# Side-chain edits in a minibinder against an MD-2-related lipid-recognition protein

The target is an MD-2-related lipid-recognition domain-containing protein from the nematode order Rhabditida. Its site combines a largely hydrophobic loop with neighbouring strands and a short helical segment.

Target sequence, possibly one domain of the protein: MHRFLLATSLLLCSSFHAFPVENLADCPFPNGTDKQIHSYMCSDNEQFSITDIQTLDKNGKPIYPIDPRQEFILNLTTYNHGPQIDDNHVNVKINQYKSGWSGDCAWTAIPTFGLLNGIDGCDFAHNCPLTSGPLFLILPLDLSQFSAIINMLAAYKPYELEIRMFNYNKGNTAHEEIACVMAQVELS

Starting minibinder, 66 residues: QNYDLVATLGDNGIYYVKNSDDELIASFTAEEYVLFLDQIREILKYHPDRLESPEVYDDLKNFLKQ

Folding the sequences together gives this model.
Amino acid sequence: MHRFLLATSLLLCSSFHAFPVENLADCPFPNGTDKQIHSYMCSDNEQFSITDIQTLDKNGKPIYPIDPRQEFILNLTTYNHGPQIDDNHVNVKINQYKSGWSGDCAWTAIPTFGLLNGIDGCDFAHNCPLTSGPLFLILPLDLSQFSAIINMLAAYKPYELEIRMFNYNKGNTAHEEIACVMAQVELS
Amino acid sequence: QNYDLVATLGDNGIYYVKNSDDELIASFTAEEYVLFLDQIREILKYHPDRLESPEVYDDLKNFLKQ
Repeated sequence: MHRFLLATSLLLCSSFHAFPVENLADCPFPNGTDKQIHSYMCSDNEQFSITDIQTLDKNGKPIYPIDPRQEFILNLTTYNHGPQIDDNHVNVKINQYKSGWSGDCAWTAIPTFGLLNGIDGCDFAHNCPLTSGPLFLILPLDLSQFSAIINMLAAYKPYELEIRMFNYNKGNTAHEEIACVMAQVELS
Repeated sequence: QNYDLVATLGDNGIYYVKNSDDELIASFTAEEYVLFLDQIREILKYHPDRLESPEVYDDLKNFLKQ
């Protein structure tokens, strides 16, 4: 009786070992992004630096993960090392941290087809002007205009935003990059 | 960016999307690939002016015909 029950249990266990393919899709959250946003500057010696990013709901309360379908607030601690920026444009690239065919986890591009290029920072992010020196920015963001991109993103997965900002002051023809920040975040 | 795309389905059930330079643009599960195609259709219908160039529009349209 006991040996028959053990054999039955082993056969059932063997039958359930056919699930490993379904379990290989998930990568661990890198850099503590299961708990909070992780950010760093991706270029050196640029005019504008972002040293802290806090994520808030539309009522100013801390939230995490971020629902990209709801308005949210970024509370930024920044420094402008040069003259005032009156107008800026933003380019965004998106990566997802997921397993490749070999099982290795990596930041894998999400194609955006240029839809996240040339975003007007003043109009979209309300980040103008960027005055010289220390700057504490409270930026209400509504991503609804980017729904074609947002609807490709899976819930409760780690994403990386590569955010590049450019000087678009009137009369500036160089349109030089003023900041590059990586923001790694869990989206709900 | 080169968006002259081709998709192939691997033995693992993953769709691999590469451009004509053989660069991997993205990879998808079957469910994700359906969403990807639907989002390209949405972009071409509602947001063609946001694309990098008219060449990208033509490339994506040609990709959907496959």

On the target, the loop presents Pro111, Phe113 and Leu115, the helix presents Ala148, Ile149 and Met152, and a strand carries Lys98, with Trp101 just beyond it. None of these binders has been made or assayed; all structures and outcomes are computed. Each mutant is built from, and compared with, the best design so far, called the working design. Edited residues always belong to the binder.

## Ile43 to Leu

The predicted interface after Ile43 to Leu is far less stable. Ile43, in the binder's first helix, lies against target Phe113, Leu115 and Ala148, whereas the mutant cannot be placed reliably. Leucine is equally large and also hydrophobic, so the branching of the side chain probably matters here.

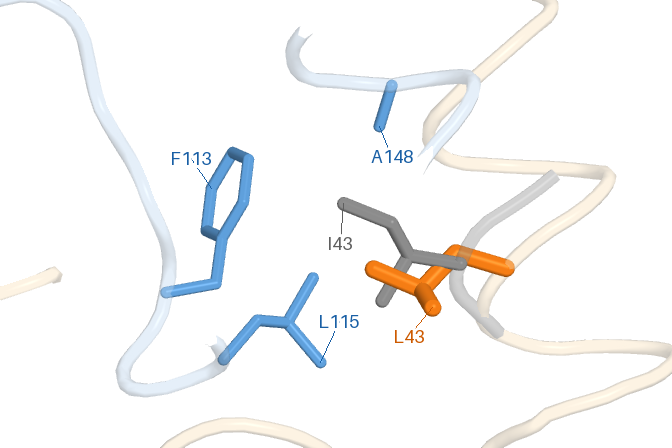
Ile43 to Leu, with the old side chain gray, the new one orange, and target Phe113, Leu115 and Ala148 blue. In every panel, a dashed line is a polar contact in that particular model; the text counts only contacts that most of the models share.

## Tyr16 to Gln and Arg50 to Ala

Introduced together, Tyr16 to Gln and Arg50 to Ala severely impair predicted binding. Tyr16, in the second strand, rests on target Trp101, while Arg50, in the first helix, grazes target Gly114, Leu115 and Phe146. The mutant loses both an aromatic ring and a long charged side chain and has no dependable pose. Either edit could be responsible.

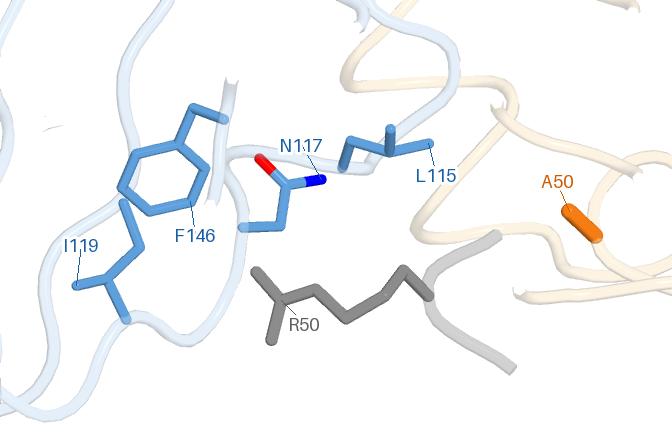
Arg50 to Ala, laid onto the earlier design's pose, with target Leu115, Asn117, Ile119 and Phe146.

## Val17 to Ile

With Val17 to Ile, the binder is predicted to outperform the working design. Neither residue at this second-strand position keeps a steady contact with the target, so contacts do not explain the gain. The extra carbon may improve packing within the binder. Ile17 is carried forward.

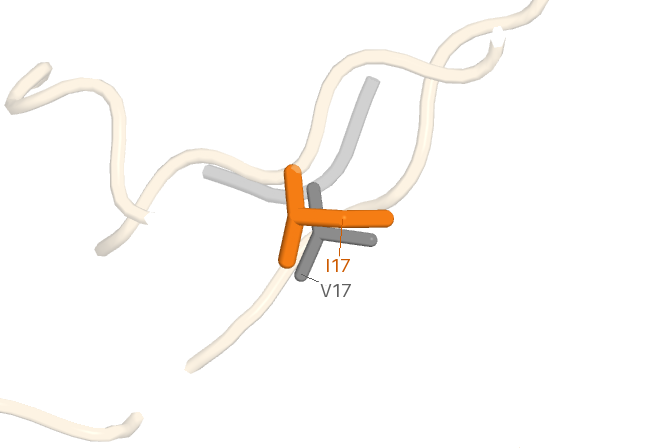
Val17 to Ile, with no target residue near enough to draw.

## Ile43 to Phe and Glu52 to Trp

For the mutant combining Ile43 to Phe and Glu52 to Trp, expected affinity is much lower. Beforehand, Ile43 touches target Phe113 and Leu115, and the binder's loop residue Glu52 touches target Gly114. Afterwards, no binding arrangement is convincing. Bulky rings may crowd the target loop, although their separate effects are unknown.

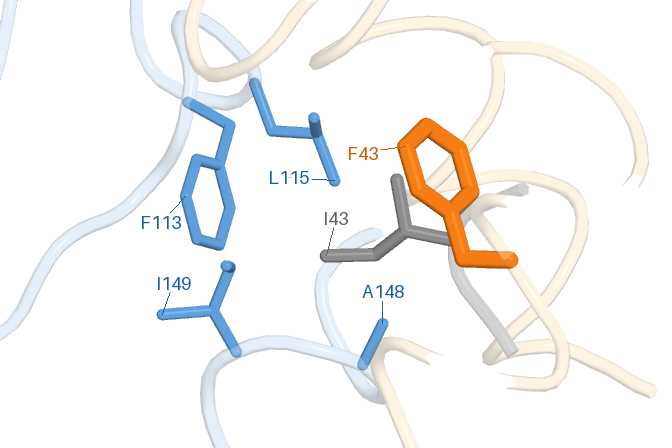
Ile43 to Phe, laid onto the earlier design's pose, with target Phe113, Leu115, Ala148 and Ile149.

## Asn12 to Asp

The modelled interface after Asn12 to Asp is about as stable as before. This loop position goes from no steady contact to brushing target Trp101. Elsewhere, binder Phe28 and Phe36 reach target Met152, and binder Gln39 hydrogen-bonds to the backbone of target Pro111, which binder Ile25 no longer touches. These shifts bring no clear benefit, and Asn12 stays.

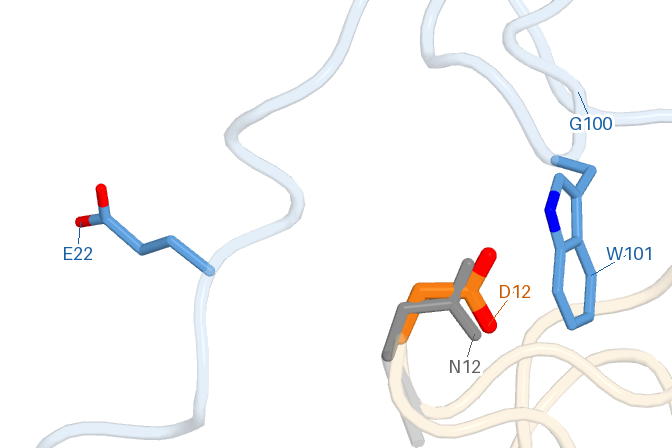
Asn12 to Asp, with target Glu22, Gly100 and Trp101.

## Glu32 to Asp and Ile40 to Leu

In this binder, Glu32 to Asp with Ile40 to Leu greatly weakens computed binding. Both sit in the first helix, where Glu32 forms a salt bridge with target Lys98 and Ile40 meets target Phe113. The mutant's placement is uncertain. A shorter acid may fail to reach the lysine, or leucine may fit the ring poorly.

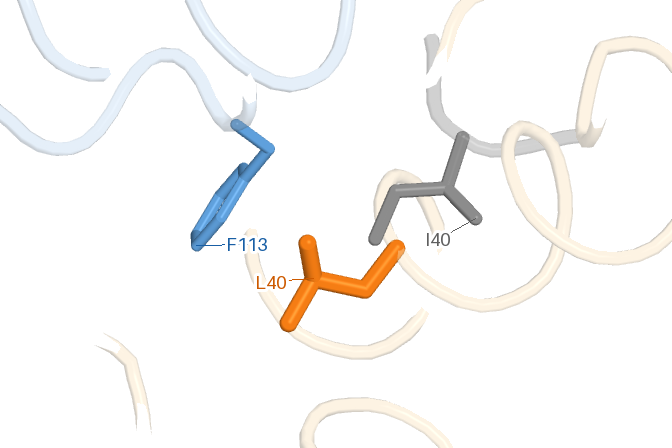
Ile40 to Leu, with target Phe113.

## Arg50 to Tyr and Glu52 to Ser

Carrying Arg50 to Tyr and Glu52 to Ser, the binder is predicted to fall far short of the working design. In that design, Arg50 lies along target Leu115 and hydrogen-bonds to its backbone, while Glu52 contacts target Gly114. No reliable complex emerges for the mutant. Tyrosine may be too rigid to replace arginine, but the serine could also contribute.

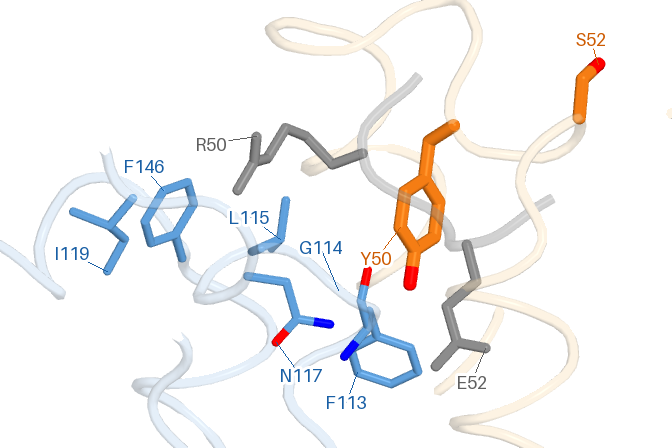
Arg50 to Tyr and Glu52 to Ser, with target Phe113, Gly114, Leu115, Asn117 and Phe146.

## Arg50 to Phe

With Arg50 to Phe alone, predicted affinity is much lower, and the pose is again unresolved. Changing this position is therefore enough to cause a large loss. The phenylalanine side chain cannot donate a hydrogen bond to the backbone of target Leu115, which suggests that this edge of the site needs polar reach as well as packing.

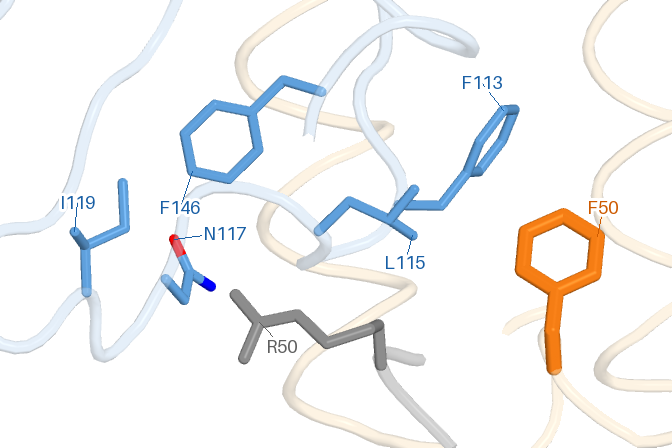
Arg50 to Phe, laid onto the earlier design's pose, with target Phe113, Leu115, Asn117 and Phe146.

## Ile25 to Val and Ser27 to Ala

The computed interface after Ile25 to Val and Ser27 to Ala is less stable. In the third strand, Ile25 presses on target Pro111, whereas Val25 only skims it and Ala109. Ala27 touches target Trp101 but lacks the backbone hydrogen bond that Ser27 makes to target Lys98. New contacts from binder Phe28 and Gln39 apparently do not compensate for trimming this strand.

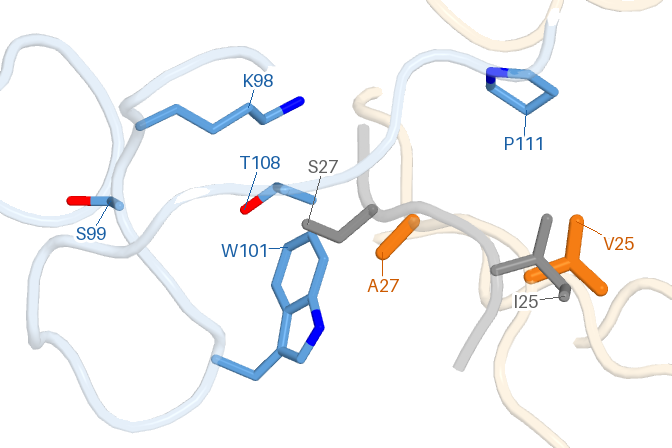
Ser27 to Ala and Ile25 to Val, with target Lys98, Trp101, Thr108 and Pro111.

## Gly10 to Glu and Asp59 to Asn

Introduced together, Gly10 to Glu and Asp59 to Asn improve predicted binding. Neither position, in the first strand and second helix respectively, steadily contacts the target before or after. Elsewhere, binder Phe28 gains target Met152, binder Glu42 gains target Ser147, and binder Gln39 bonds to the backbone of target Pro111, which binder Ile25 releases. Similar shifts accompany the neutral Asp12 mutant, so the cause remains unclear. Both edits join the working design.

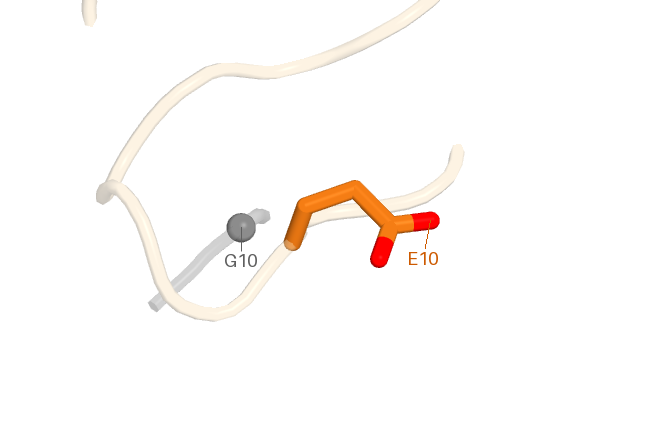
Gly10 to Glu, with no target residue within drawing distance.

## Gln39 to Lys

With Gln39 to Lys, the binder is expected to underperform the working design by a wide margin. Gln39, in the first helix, bonds to the backbone of target Pro111 and lies against target Ala148 and Met152. The mutant finds no well-defined position, plausibly because burying a charge among these nonpolar residues is costly.

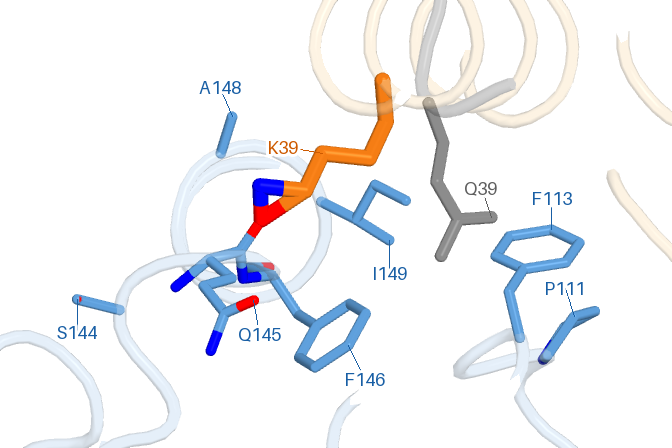
Gln39 to Lys, with target Pro111, Phe113, Phe146, Ala148 and Ile149.

## Ser27 to His and Gln39 to Phe

For the mutant with Ser27 to His and Gln39 to Phe, predicted affinity is much higher. His27 keeps the backbone hydrogen bond to target Lys98 and adds packing against target Lys98, Gly100 and Thr108. Phe39 gives up glutamine's hydrogen bond but spans the target's loop and helix, touching Thr112, Phe113, Leu115, Ala148, Ile149 and Met152.

Binder Leu5, Ile25 and Leu35 also gain contacts with target Phe113, Pro111 and Met152, respectively, while binder Glu42 leaves target Ser147 and binder Ile43 leaves target Phe113. Filling a hydrophobic hollow is a plausible explanation, although neither edit is tested alone. Both are carried forward.

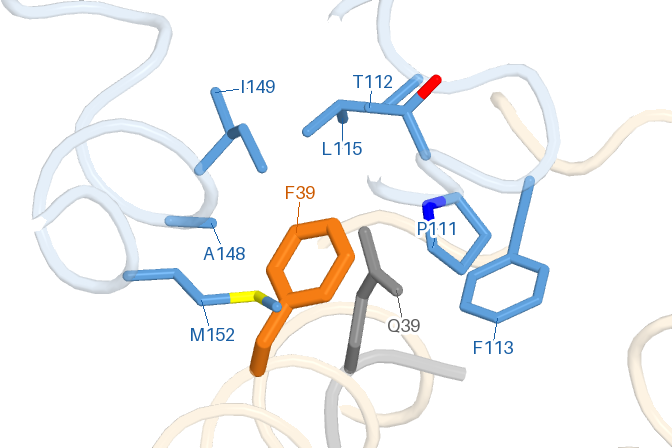
Gln39 to Phe, with target Pro111, Thr112, Phe113, Leu115, Ala148, Ile149 and Met152.

## Glu42 to Asp and Val56 to Glu

The modelled interface after Glu42 to Asp and Val56 to Glu is far less stable. Position 42, in the first helix, keeps its contact with target Ala148. Position 56, in the second helix, loses target Phe113, and binder Glu52 loses both its packing and its backbone hydrogen bond to that residue. This pattern suggests that a charge is unwelcome beside the ring, without excluding an effect of Asp42.

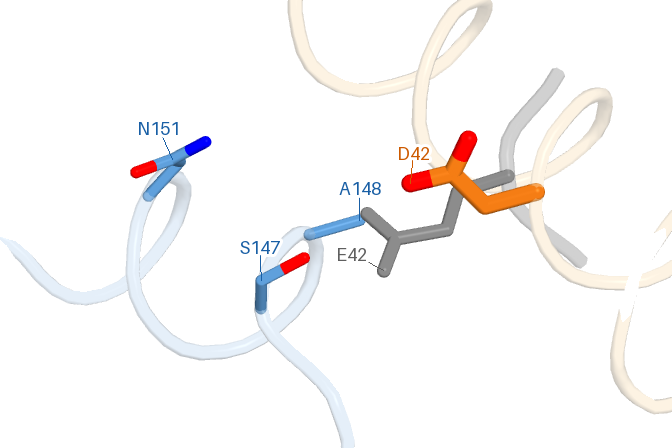
Glu42 to Asp, with target Ser147, Ala148 and Asn151.

## Glu10 to Gly and His27 to Tyr

Together, Glu10 to Gly and His27 to Tyr have little effect on predicted binding. Position 10 still has no steady target contact. Tyr27 preserves histidine's contacts, reaches target Leu24 and Ser99, and adds hydrogen bonds to target Thr108 and the Ser99 backbone. These additions may be worth little, or restoring glycine may offset them. Neither edit is kept.

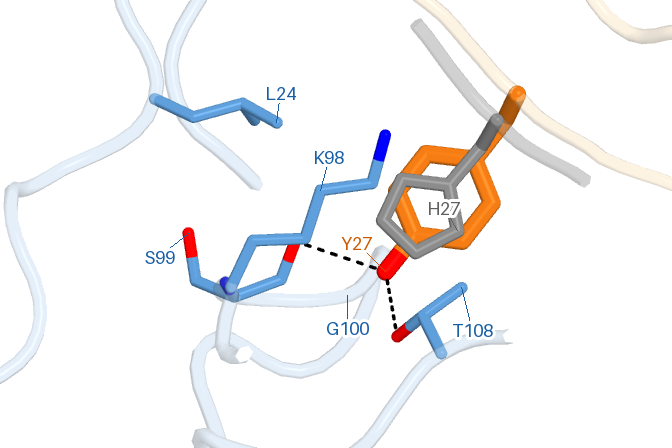
His27 to Tyr, with target Leu24, Lys98, Ser99, Gly100 and Thr108.

## Phe39 to Trp and Glu52 to Val

With Phe39 to Trp and Glu52 to Val, the modelled binder greatly underperforms the working design. The pose shifts, and Trp39 touches target Thr112, Phe146 and Ile149 while losing Phe113, Leu115, Ala148 and Met152. Val52 lacks the backbone bond and packing with target Phe113 and only grazes Leu115. Binder Arg50 also loses its bond to target Leu115. The larger ring may displace the binder, though valine could independently disturb the binder's loop.

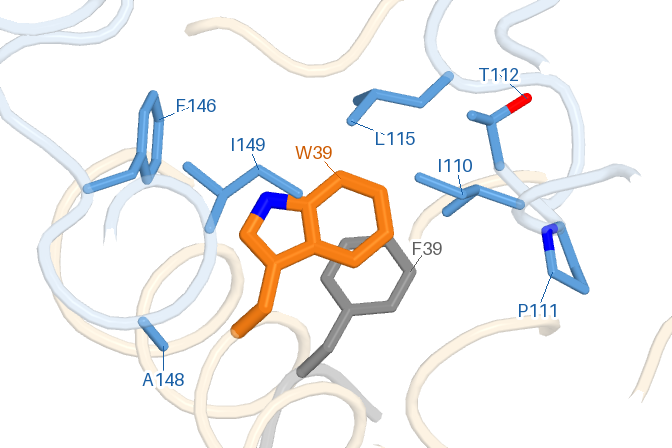
Phe39 to Trp, with target Pro111, Thr112, Leu115, Phe146, Ala148 and Ile149.

## Tyr16 to Arg and Glu52 to Asn

For Tyr16 to Arg combined with Glu52 to Asn, computed affinity is lower. Arg16 still rests on target Trp101, but Asn52 has no steady target contact, and binder Val56 also disengages from target Phe113. Binder Phe28 loses target Met152. Looser enclosure of Phe113 may outweigh the gains, which include a salt bridge from binder Glu32 to target Lys157.

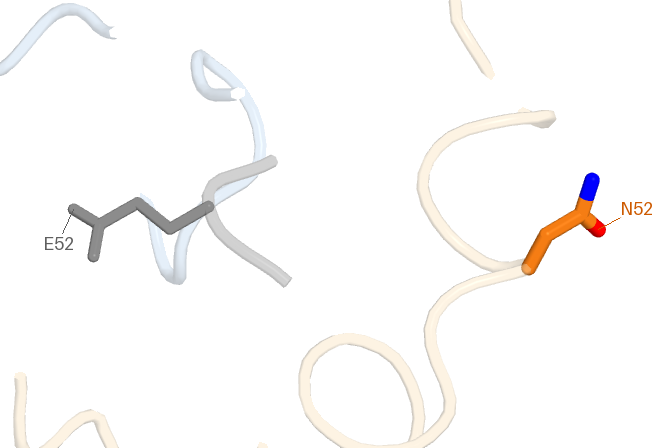
Glu52 to Asn, with the old binder laid onto the new pose and no target residue near enough to draw.

## Tyr16 to Val

The predicted interface after Tyr16 to Val is roughly as stable as before. Valine does not hold target Trp101, but binder His27 picks up that contact, perhaps compensating. This tolerance hints that the losses in earlier Tyr16 mutants arise from their partner edits, although those mutants place different residues here. The working design retains Tyr16.

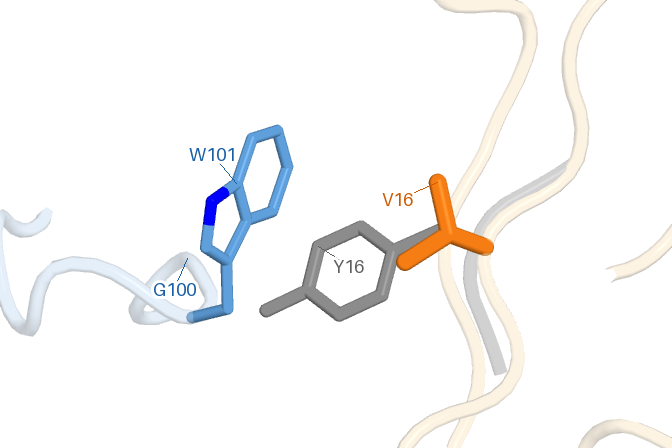
Tyr16 to Val, with target Gly100 and Trp101.

## Leu35 to Asp and Arg50 to Lys

In this binder, Leu35 to Asp with Arg50 to Lys impairs expected binding. Asp35, in the first helix, still touches target Met152 but sets a charge against a nonpolar side chain. Lys50 meets target Phe146, giving up arginine's packing on target Leu115 and its hydrogen bonds to the Leu115 and Asn117 backbone. Either change could explain the loss, which new contacts from binder Glu42, Ile43 and His47 do not prevent.

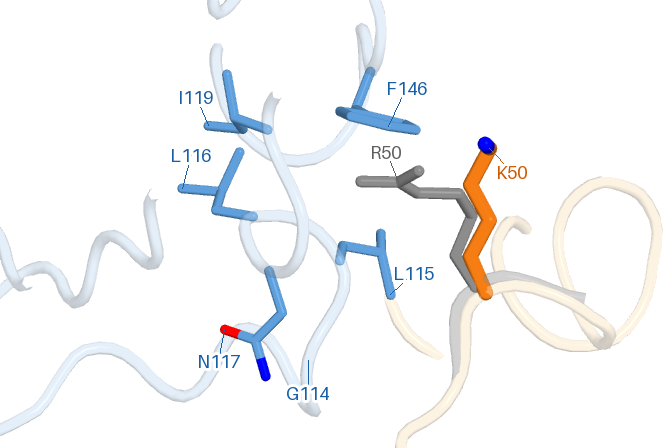
Arg50 to Lys, with target Gly114, Leu115, Asn117 and Phe146.

## The resulting design and the target's preferences

The best design overall carries Gly10 to Glu, Val17 to Ile, Ser27 to His, Gln39 to Phe and Asp59 to Asn. It is predicted to bind far better than the starting design, with a confidently modelled interface.

Final sequence: QNYDLVATLEDNGIYYIKNSDDELIAHFTAEEYVLFLDFIREILKYHPDRLESPEVYDNLKNFLKQ

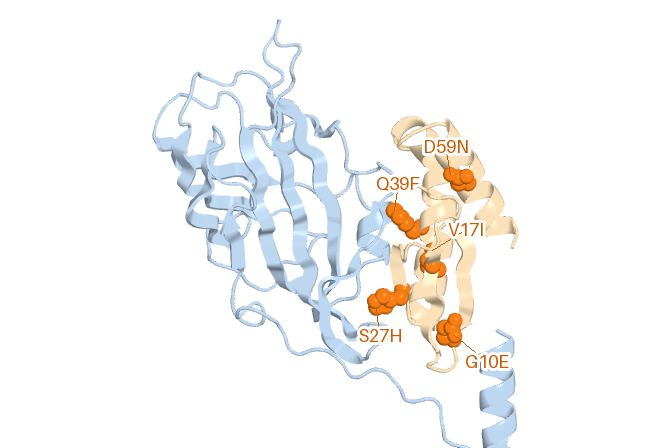
The whole final complex, with the target pale blue, the binder pale orange and side chains that differ from the start as orange spheres.

The predictions favor a binder that surrounds target Phe113 with hydrophobic side chains, here Tyr3, Leu5, Phe36, Ile40, Leu51, Val56 and Leu60. The largest gain pairs phenylalanine at binder position 39, between the target's loop and helix, with histidine at 27, along the target's strand. Tyrosine also appears acceptable at 27. Binder Phe28 and Leu35 extend the nonpolar surface over target Met152.

Around this core, the favored designs keep specific polar contacts. Binder Arg50 reaches the backbone of target Leu115 and Asn117, binder Glu52 pairs backbone to backbone with target Phe113, and binder Glu32 forms a salt bridge with target Lys98. Of these, only Arg50 is tested by a single edit. The ring at binder position 16 appears dispensable, while edits away from the interface, such as Val17 to Ile, can help.

The predictions disfavor lysine at binder position 39, phenylalanine at 50 and even leucine at 43, at least in the designs where each is tried. Paired edits further caution against tryptophan at 39, acids at 35 or 56, smaller residues at 25 and 27, and replacing Glu52.